User: The target is 8-oxo-dGTP diphosphatase from Flammeovirga: MTTKQLLQVATAVIINPDSPEEFLLAKRPLDRHLGGQWEFAGGKIEEGEDPEHAIVRELKEEFDIEVEVINKVCQHVYHYPEVSLDLHTFRVKIVSGDIKLLEHDAAVWVSKNEVETYLLASSNHEILQHI

The starting antibody Fv, numbered sequentially along each chain, is: VH: EVQLQQSGTVLARPGASVKMSCEASGYTSTFRGMHWLKKRPGQGLEWIGTIYLYNGRTSYNQRFKGKAKLTAVTSTSTAYMELSSLTNEDSAVYYCTRYSWGGNDPRLVAYWGQGTTLTVSS VL: DIQMTQTTSSLSASLGDRVTISCRASQDIKKYLTWYQQKPDGTVKLLIYYASSLGSGVPSRFSGSGSGTDYSLTISNLEQEDVANYFCQQNYKLPKTFGGGTKLEIK

Backbone model:
Amino acid sequence: MTTKQLLQVATAVIINPDSPEEFLLAKRPLDRHLGGQWEFAGGKIEEGEDPEHAIVRELKEEFDIEVEVINKVCQHVYHYPEVSLDLHTFRVKIVSGDIKLLEHDAAVWVSKNEVETYLLASSNHEILQHI
Amino acid sequence: EVQLQQSGTVLARPGASVKMSCEASGYTSTFRGMHWLKKRPGQGLEWIGTIYLYNGRTSYNQRFKGKAKLTAVTSTSTAYMELSSLTNEDSAVYYCTRYSWGGNDPRLVAYWGQGTTLTVSS
Amino acid sequence: DIQMTQTTSSLSASLGDRVTISCRASQDIKKYLTWYQQKPDGTVKLLIYYASSLGSGVPSRFSGSGSGTDYSLTISNLEQEDVANYFCQQNYKLPKTFGGGTKLEIK
């Protein structure tokens, strides 16, 4: 049994279709683990699931948008006291749909320089080095 | 279908300020930008700036900072542009534009307002 | 600023022809290139986005290609309704900038 070792997670740098130097940050619901923190959106990669398929599925579930993966940005491991994450991060573009906040409390378009004004989830800081 | 309705022709004197509007009809995403463009005869289009209705965030072409001020009223889906300290160089047609994904056809569509003509003369 | 150049300002062609209109950026714009059609009555339609993707309701005789700094719009099987001004726009970096346009006429 290895369920507490390392969770496989896909995350997205979702490009602003009106300004591609910008990307989406989304605020975790206050009633969830690490609630109130901002993140690059995503979720668990399911057993046997390709990471690129996972991010496409997660963004449909979370925002009701169809995306296409542009490239892999990075992959890194982050250790929280209770869980470790293996984060697979992809740059994606929206190919159809309008953003709806189905799971997050808020979302904003930001440039890289603006990110430091947000309480970013600790596991996501490494992503900034690769965008 | 989405339409962008712009306010009417404006005649103004140098040094004045004017405010023009662009009202979006139909349902539109507030996460897509409303863009403002300037067109003078014999010149190409210039991007003035963009405003997002979900939070009022703006970005400006540096050449129009201090000249143009973009605001919006989300409840009426209306964007506004105020031009200040008018000169003859501000005489132009001004367009608002936005993009949307098509309904049954999910491909991109652009909506352009009919334009607002501003004439600045002594 | 990224300059967008359309070196051909006007172009004449015959019905049924295949024409190509070029647009060059002063630096790599990563395929963030849009083509617009402005009809003589002033109406503007998005034809191509992201260099090669067709806009909604755009006939397949329009196509776009290119990468880096060099982009093209191709109109196959030219029709009378294609008489228009065609201009490109980069949406990669601020400020957003436009090409000067290419007016297409039918001989």
């Amino acid at each position: 049994m290895t369920t507490k070792q390392l969770l496989q997670v896909a995350t997205a740098v979702i490009i602003n279709p009106d300004s591609p130097e910008e990307f989406l940050l989304a605020k975790r619901p206050l009633d969830r683990h690490l609630g109130g923190q901002w993140e690059f959106a995503g979720g668990k990669i399911e057993e046997g699931e390709d990471p690129e398929h996972a991010i496409v599925r997660e963004l449909k579930e979370e925002f009701d948008i169809e995306v296409e993966v542009i490239n892999k940005v990075c992959q890194h491991v982050y250790h929280y006291p209770e869980v470790s994450l293996d984060l697979h991060t992809f740059r994606v573009k929206i190919v159809s749909g309008d953003i709806k906040l189905l799971e997050h409390d808020a979302a904003v378009w930001v440039s890289k320089n603006e990110v430091e004004t947000y309480l970013l989830a600790s596991s996501n800081h490494e992503i900034l080095q690769h965008i | 279908e989405v339409q962008l309705q712009q306010s009417g022709t404006v005649l103004a004197r140098p040094g004045a300020s004017v405010k023009m509007s662009c009202e979006a009809s139909g349902y539109t995403s507030t996460f897509r930008g409303m863009h403002w463009l300037k067109k003078r005869p014999g010149q190409g289009l210039e991007w003035i700036g963009t405003i997002y209705l979900y939070n009022g965030r703006t970005s400006y072409n540096q050449r129009f900072k201090g000249k143009a001020k973009l605001t919006a009223v989300t409840s009426t889906s209306t964007a506004y542009m105020e031009l200040s300290s008018l000169t003859n160089e501000d005489s132009a047609v001004y367009y608002c534009t936005r993009y949307s994904w098509g309904g049954n056809d999910p491909r991109l569509v652009a909506y352009w307002g009919q334009g607002t003509t501003l004439t600045v003369s002594s | 600023d990224i300059q967008m150049t359309q070196t051909t300002s006007s172009l004449s062609a015959s019905l049924g022809d295949r024409v190509t209109i070029s647009c060059r950026a002063s630096q790599d714009i990563k395929k963030y290139l849009t083509w617009y059609q402005q009809k003589p009555d002033g109406t503007v339609k998005l034809l191509i986005y992201y260099a090669s993707s067709l806009g909604s309701g755009v006939p397949s005789r329009f196509s776009g290609s290119g990468s880096g700094t060099d982009y093209s719009l191709t109109i196959s099987n030219l029709e009378q309704e294609d008489v228009a001004n065609y201009f490109c726009q980069q949406n990669y970096k601020l400020p957003k900038t436009f090409g000067g346009g290419t007016k297409l006429e039918i001989k």

None of these binders has been made or assayed, so all structures and outcomes are predictions.

What happens with heavy S29E, G33S and Y54E plus light Y92F?

Model: This variant scores far below the starting design, which remains the incumbent. Originally, heavy S29 rests against target D98, the heavy G33 backbone hydrogen-bonds to target D18, and heavy Y54 lies on target V108 and W109. The variant cannot be placed reliably, so its contacts are unknown. Adding glutamates near an acidic surface may be unfavorable, but no single change is isolated.

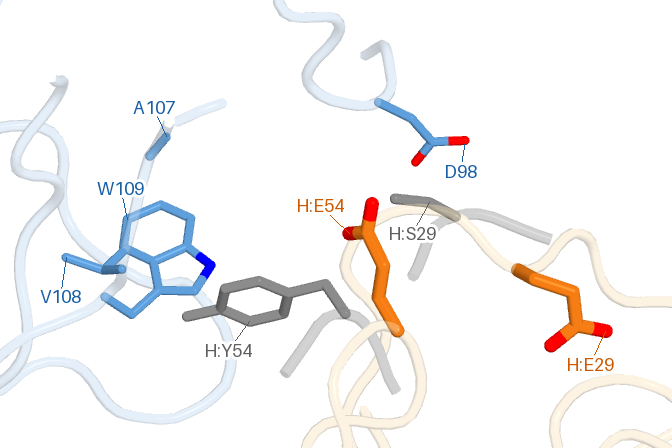
Heavy Y54E and S29E near target D98, V108 and W109, with old side chains gray, new ones orange and target residues blue. Here and below, any dashes link polar atoms that lie close in one sampled model; a bond that most other predictions lack is treated as absent in the text.

User: What about heavy W101F with light Y32W?

Model: The pair is expected to enhance affinity and becomes the incumbent. Heavy F101 covers target I94 through G97 as the tryptophan does, trading a hydrogen bond to the target G97 backbone for one from its own backbone to target D98. Light W32 keeps target P20 and also reaches I15. Nearby, heavy R32 gains a salt bridge to target D98, and heavy F31 meets target L101. Broader nonpolar contact and the new charge pairing plausibly help, though the changes share the credit.

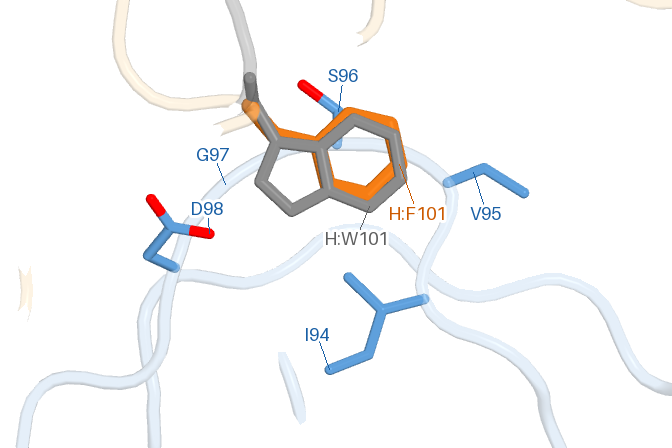
Heavy W101F beside target I94 through D98.

User: And light N91I alone?

Model: It outperforms the incumbent in silico and is carried forward. The asparagine's hydrogen bond to the target P17 backbone gives way to isoleucine lying against target P20, whose nonpolar ring probably suits a hydrocarbon neighbor. Light K93 also gains a salt bridge to target E21, while light Y50 loses a hydrogen bond to the target I94 backbone.

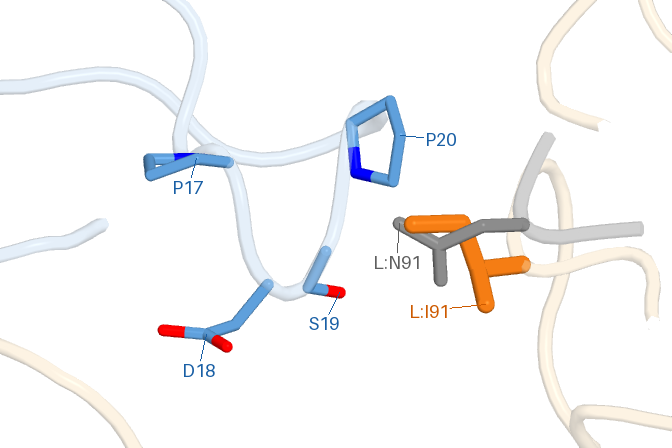
Light N91I beside target P17 through P20.

User: How do heavy G33Y, Y99R and P106Y fare with light Y50D?

Model: This variant is expected to be a much weaker binder and is dropped. Heavy Y33 hydrogen-bonds to target N16 and E22, heavy Y106 engages target S96, and light D50 pairs with target K93, while heavy R99 stays peripheral. However, target D18 loses its hydrogen bonds to the heavy G33 backbone and heavy H35. The new contacts may not repay disturbing that aspartate.

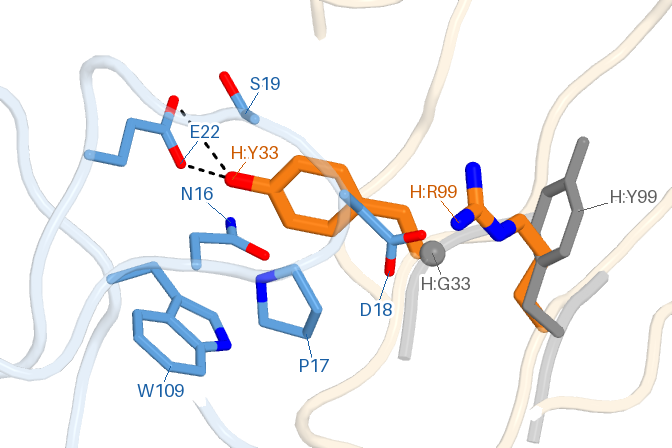
Heavy G33Y and Y99R near target N16, D18 and E22.

User: What comes of heavy R32H, Y52L and S100N with light Y50D?

Model: They score far below the incumbent, which stays. In the incumbent, heavy R32 forms salt bridges with target D18 and D98, heavy Y52 hydrogen-bonds to target N16, heavy S100 does so to target D98, and light Y50 leans on target K93. The variant has no dependable bound structure to compare. A mostly neutral histidine would pair poorly with aspartates, but that is only one possible cause.

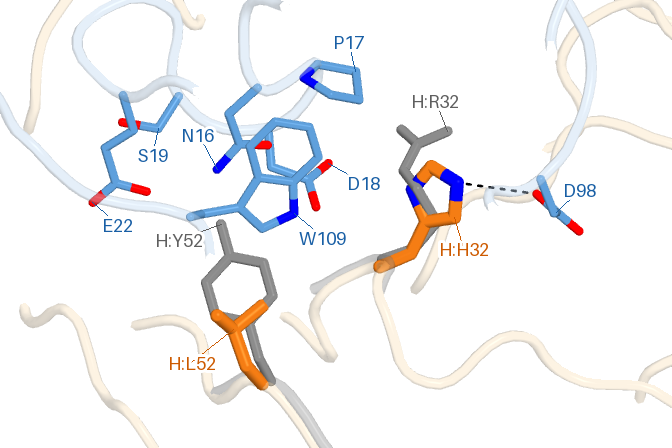
Heavy R32H and Y52L near target N16, D18, D98 and W109.

User: Suppose heavy F31Y and P106G come with light K30D and L94S?

Model: A stronger binder is expected, and this variant becomes the incumbent. Heavy Y31 keeps the ring against target I99, L101 and A107, and its hydroxyl bonds to the A107 backbone. Heavy G106 and light S94 turn marginal contacts into backbone hydrogen bonds with target S96 and E21, respectively, while light D30 makes no lasting contact. Heavy R57 gains a bond to the target W109 backbone.

Together these bonds may outweigh losing the light K93 salt bridge to target E21 and the heavy Y52 contact with target D18.

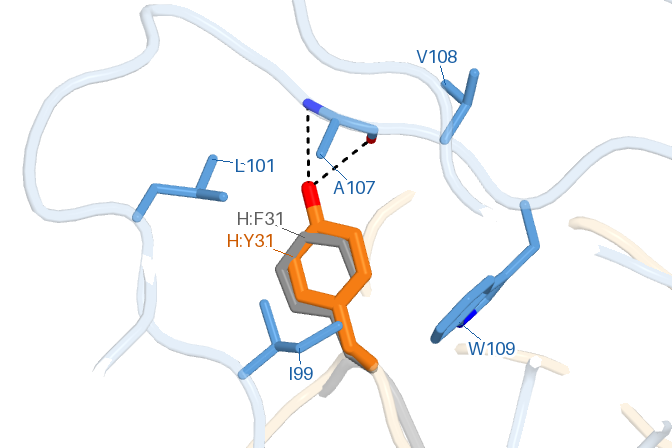
Heavy F31Y among target I99, L101, A107 and W109.

User: What do light Y49M and Y92L do?

Model: They score about level with the incumbent and are not kept. Both positions only graze the target before and after. Light S94 and K96 lose hydrogen bonds to target E21 and D18, perhaps offset by added contacts such as heavy Y31 against target W109.

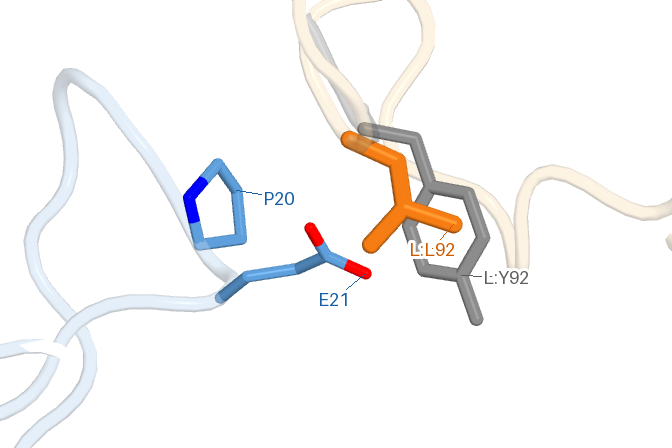
Light Y92L near target P20 and E21.

User: How about heavy Y31L, R32Q, N55M and S100Y?

Model: These changes are expected to reduce affinity greatly, so the incumbent stands. Heavy L31 no longer reaches target L101 or bonds to A107. Heavy Q32 hydrogen-bonds to target D98 but cannot form salt bridges, and heavy Y100 replaces a hydrogen bond to that aspartate with simple contact. Heavy M55 settles on target V108 and W109 as heavy Y54 loses them. The cost may be spread over several lost polar interactions.

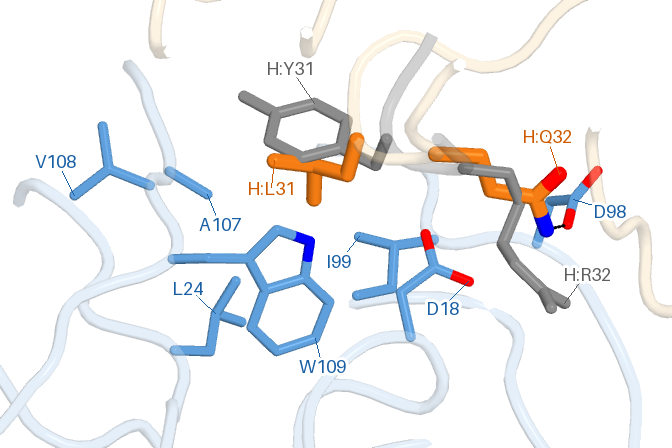
Heavy Y31L and R32Q near target D18, D98, I99 and W109.

User: What is the effect of heavy T28I?

Model: Predicted affinity is essentially unchanged, and the threonine stays. Neither side chain holds a steady contact with the target, so the extra hydrophobic surface probably has nothing to meet.

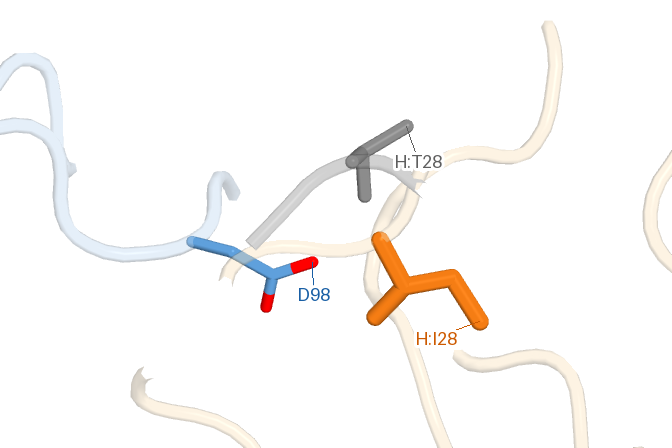
Heavy T28I with target D98.

User: And heavy Y31N together with heavy F101K?

Model: The variant underperforms by a wide margin in silico and is discarded. Heavy N31 bonds to the backbone of target G97 and I99 but leaves L101, A107 and W109. Heavy K101 hydrogen-bonds to target S96 instead of covering I94 through G97, and heavy R32 loses its salt bridge to target D98. New hydrogen bonds seem a poor substitute for the broad faces of these rings.

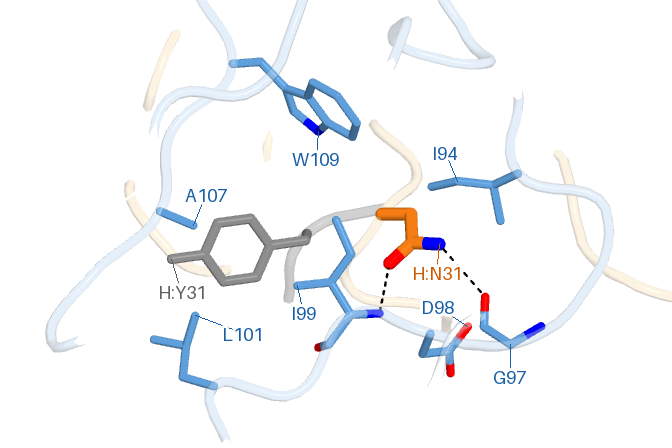
Heavy Y31N near target G97, D98, I99 and A107.

User: Where does heavy Y31G with heavy R57K land?

Model: It scores below the incumbent and is not adopted. Heavy G31 retains the backbone bond to target W109 but has no side chain for I99, L101 and A107. Heavy K57 keeps the salt bridge to target E114 and loses the one to E22, possibly because lysine spans less than arginine. This pair alone cannot apportion the loss.

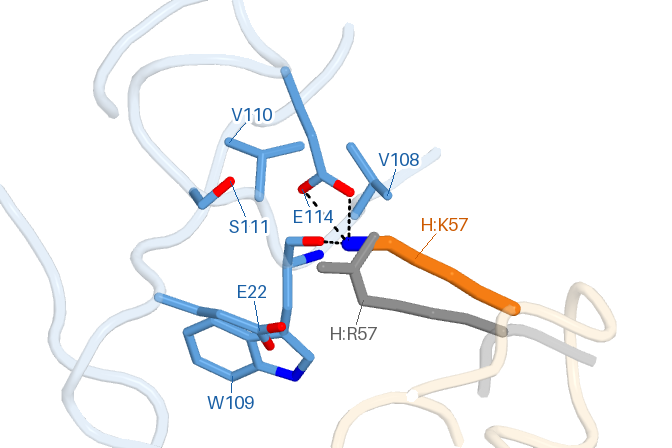
Heavy R57K near target E22, W109 and E114.

User: What about light K96S?

Model: It performs on par with the incumbent in silico, so the lysine remains. Serine gives up the hydrogen bond to the target D18 backbone and makes no replacement, suggesting that this bond adds little on balance.

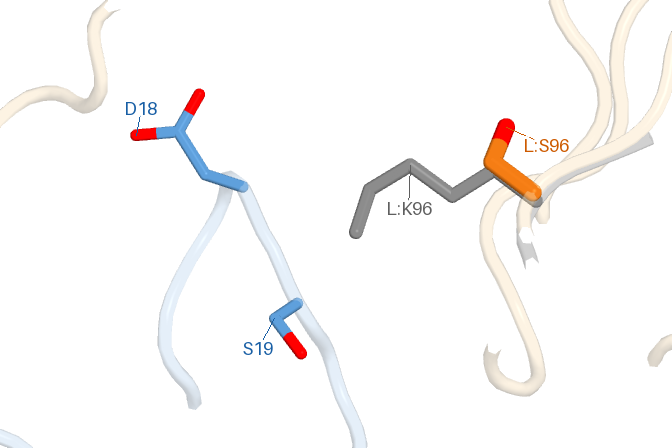
Light K96S near target D18 and S19.

User: How does heavy G102N compare?

Model: It is expected to bind about equally well and is left out. The glycine skims target D98, whereas the asparagine has no stable partner. Heavy F101 and G106 lose backbone bonds to target D98 and S96, and heavy Y31 trades contact with target L101 for W109. The contacts do not explain why this costs so little.

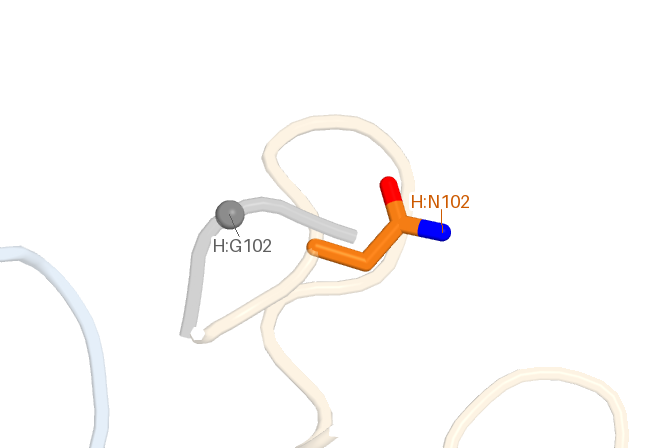
Heavy G102N, with no target residue close enough to draw.

User: What does heavy Y31G do by itself?

Model: It is expected to reduce affinity, and the tyrosine is retained. The backbone bond to target W109 survives, but the side-chain contacts with I99, L101 and A107 vanish. Heavy H35 also loses its bond to target D18, and heavy Y54 its hold on target V108 and the W109 backbone, so the ring may help seat its neighbors. This change could account for the earlier loss alongside heavy R57K.

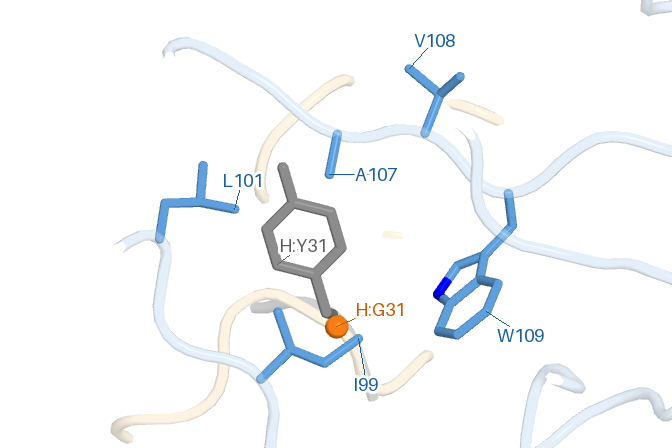
Heavy Y31G beside target I99, L101, A107 and W109.

User: What happens with heavy R32K plus light Y49G, Y50L and S94L?

Model: The combination scores far below the incumbent and is set aside. Heavy K32 keeps the salt bridge to target D98 but not to D18. Light G49 loses a faint contact with target V95, light L50 only brushes target K93, and light L94 lacks the backbone bond to target E21. Light I91 also comes off target P20. Positive charge alone may not replace the arginine, although the light-chain changes could matter as much.

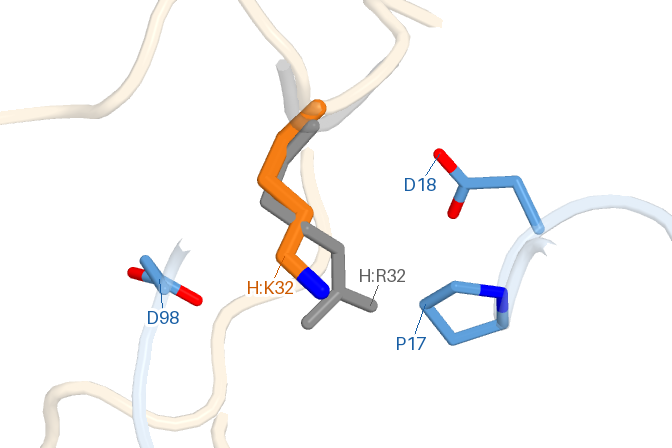
Heavy R32K near target P17, D18 and D98.

User: And heavy R32G with heavy N55D?

Model: This variant underperforms in silico, leaving the incumbent in place. Glycine removes the salt bridges to target D18 and D98. Heavy D55 loses a glancing contact with target V108, and heavy R57 loses its bonds to target E114 and the W109 backbone. Weaker charge pairing is a likely cause. The drop is smaller than in the other variants replacing heavy R32, suggesting that losing the arginine is only part of their cost.

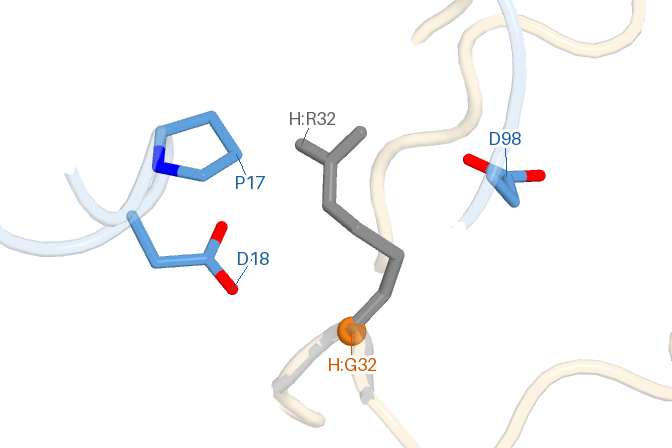
Heavy R32G near target P17, D18 and D98.

User: Which design is best overall, and what does this target want?

Model: The incumbent, carrying heavy F31Y, W101F and P106G with light K30D, Y32W, N91I and L94S, scores far above the start and has a confidently modelled interface.

Its sequence is: VH: EVQLQQSGTVLARPGASVKMSCEASGYTSTYRGMHWLKKRPGQGLEWIGTIYLYNGRTSYNQRFKGKAKLTAVTSTSTAYMELSSLTNEDSAVYYCTRYSFGGNDGRLVAYWGQGTTLTVSS VL: DIQMTQTTSSLSASLGDRVTISCRASQDIDKWLTWYQQKPDGTVKLLIYYASSLGSGVPSRFSGSGSGTDYSLTISNLEQEDVANYFCQQIYKSPKTFGGGTKLEIK

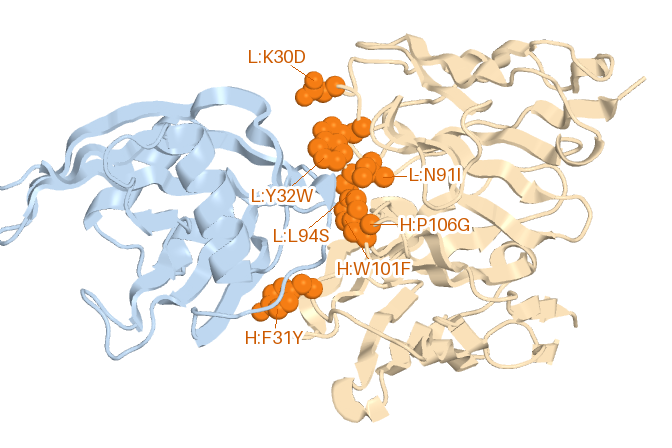
The whole final complex, with the target pale blue, the binder pale orange and side chains that differ from the start as orange spheres.

The predictions favor aromatic rings along the target's strands: tyrosine at heavy 31 against target I99, L101 and A107, phenylalanine at heavy 101 over target I94 through G97, and tyrosine at heavy 54 on target V108 and W109. Around target P20 they favor nonpolar side chains, namely light I91 and W32. Of these, only heavy Y31 and light I91 are supported by single changes.

The acidic surface appears to suit arginine at heavy 32, pairing with target D18 and D98. Heavy R57 similarly pairs with target E22 and E114, though lysine there is not shown to hurt. Heavy G33 and H35 hydrogen-bond to target D18, and the small heavy G106 and light S94 accompany added backbone bonds.

The predictions argue against stripping the ring from heavy 31 and, on evidence from combined changes, against replacing heavy R32, enlarging heavy G33 or putting charges at heavy 54 or 101. The changes tried at heavy 28 and 102 and light 96, like the light Y49M and Y92L pair, make little predicted difference.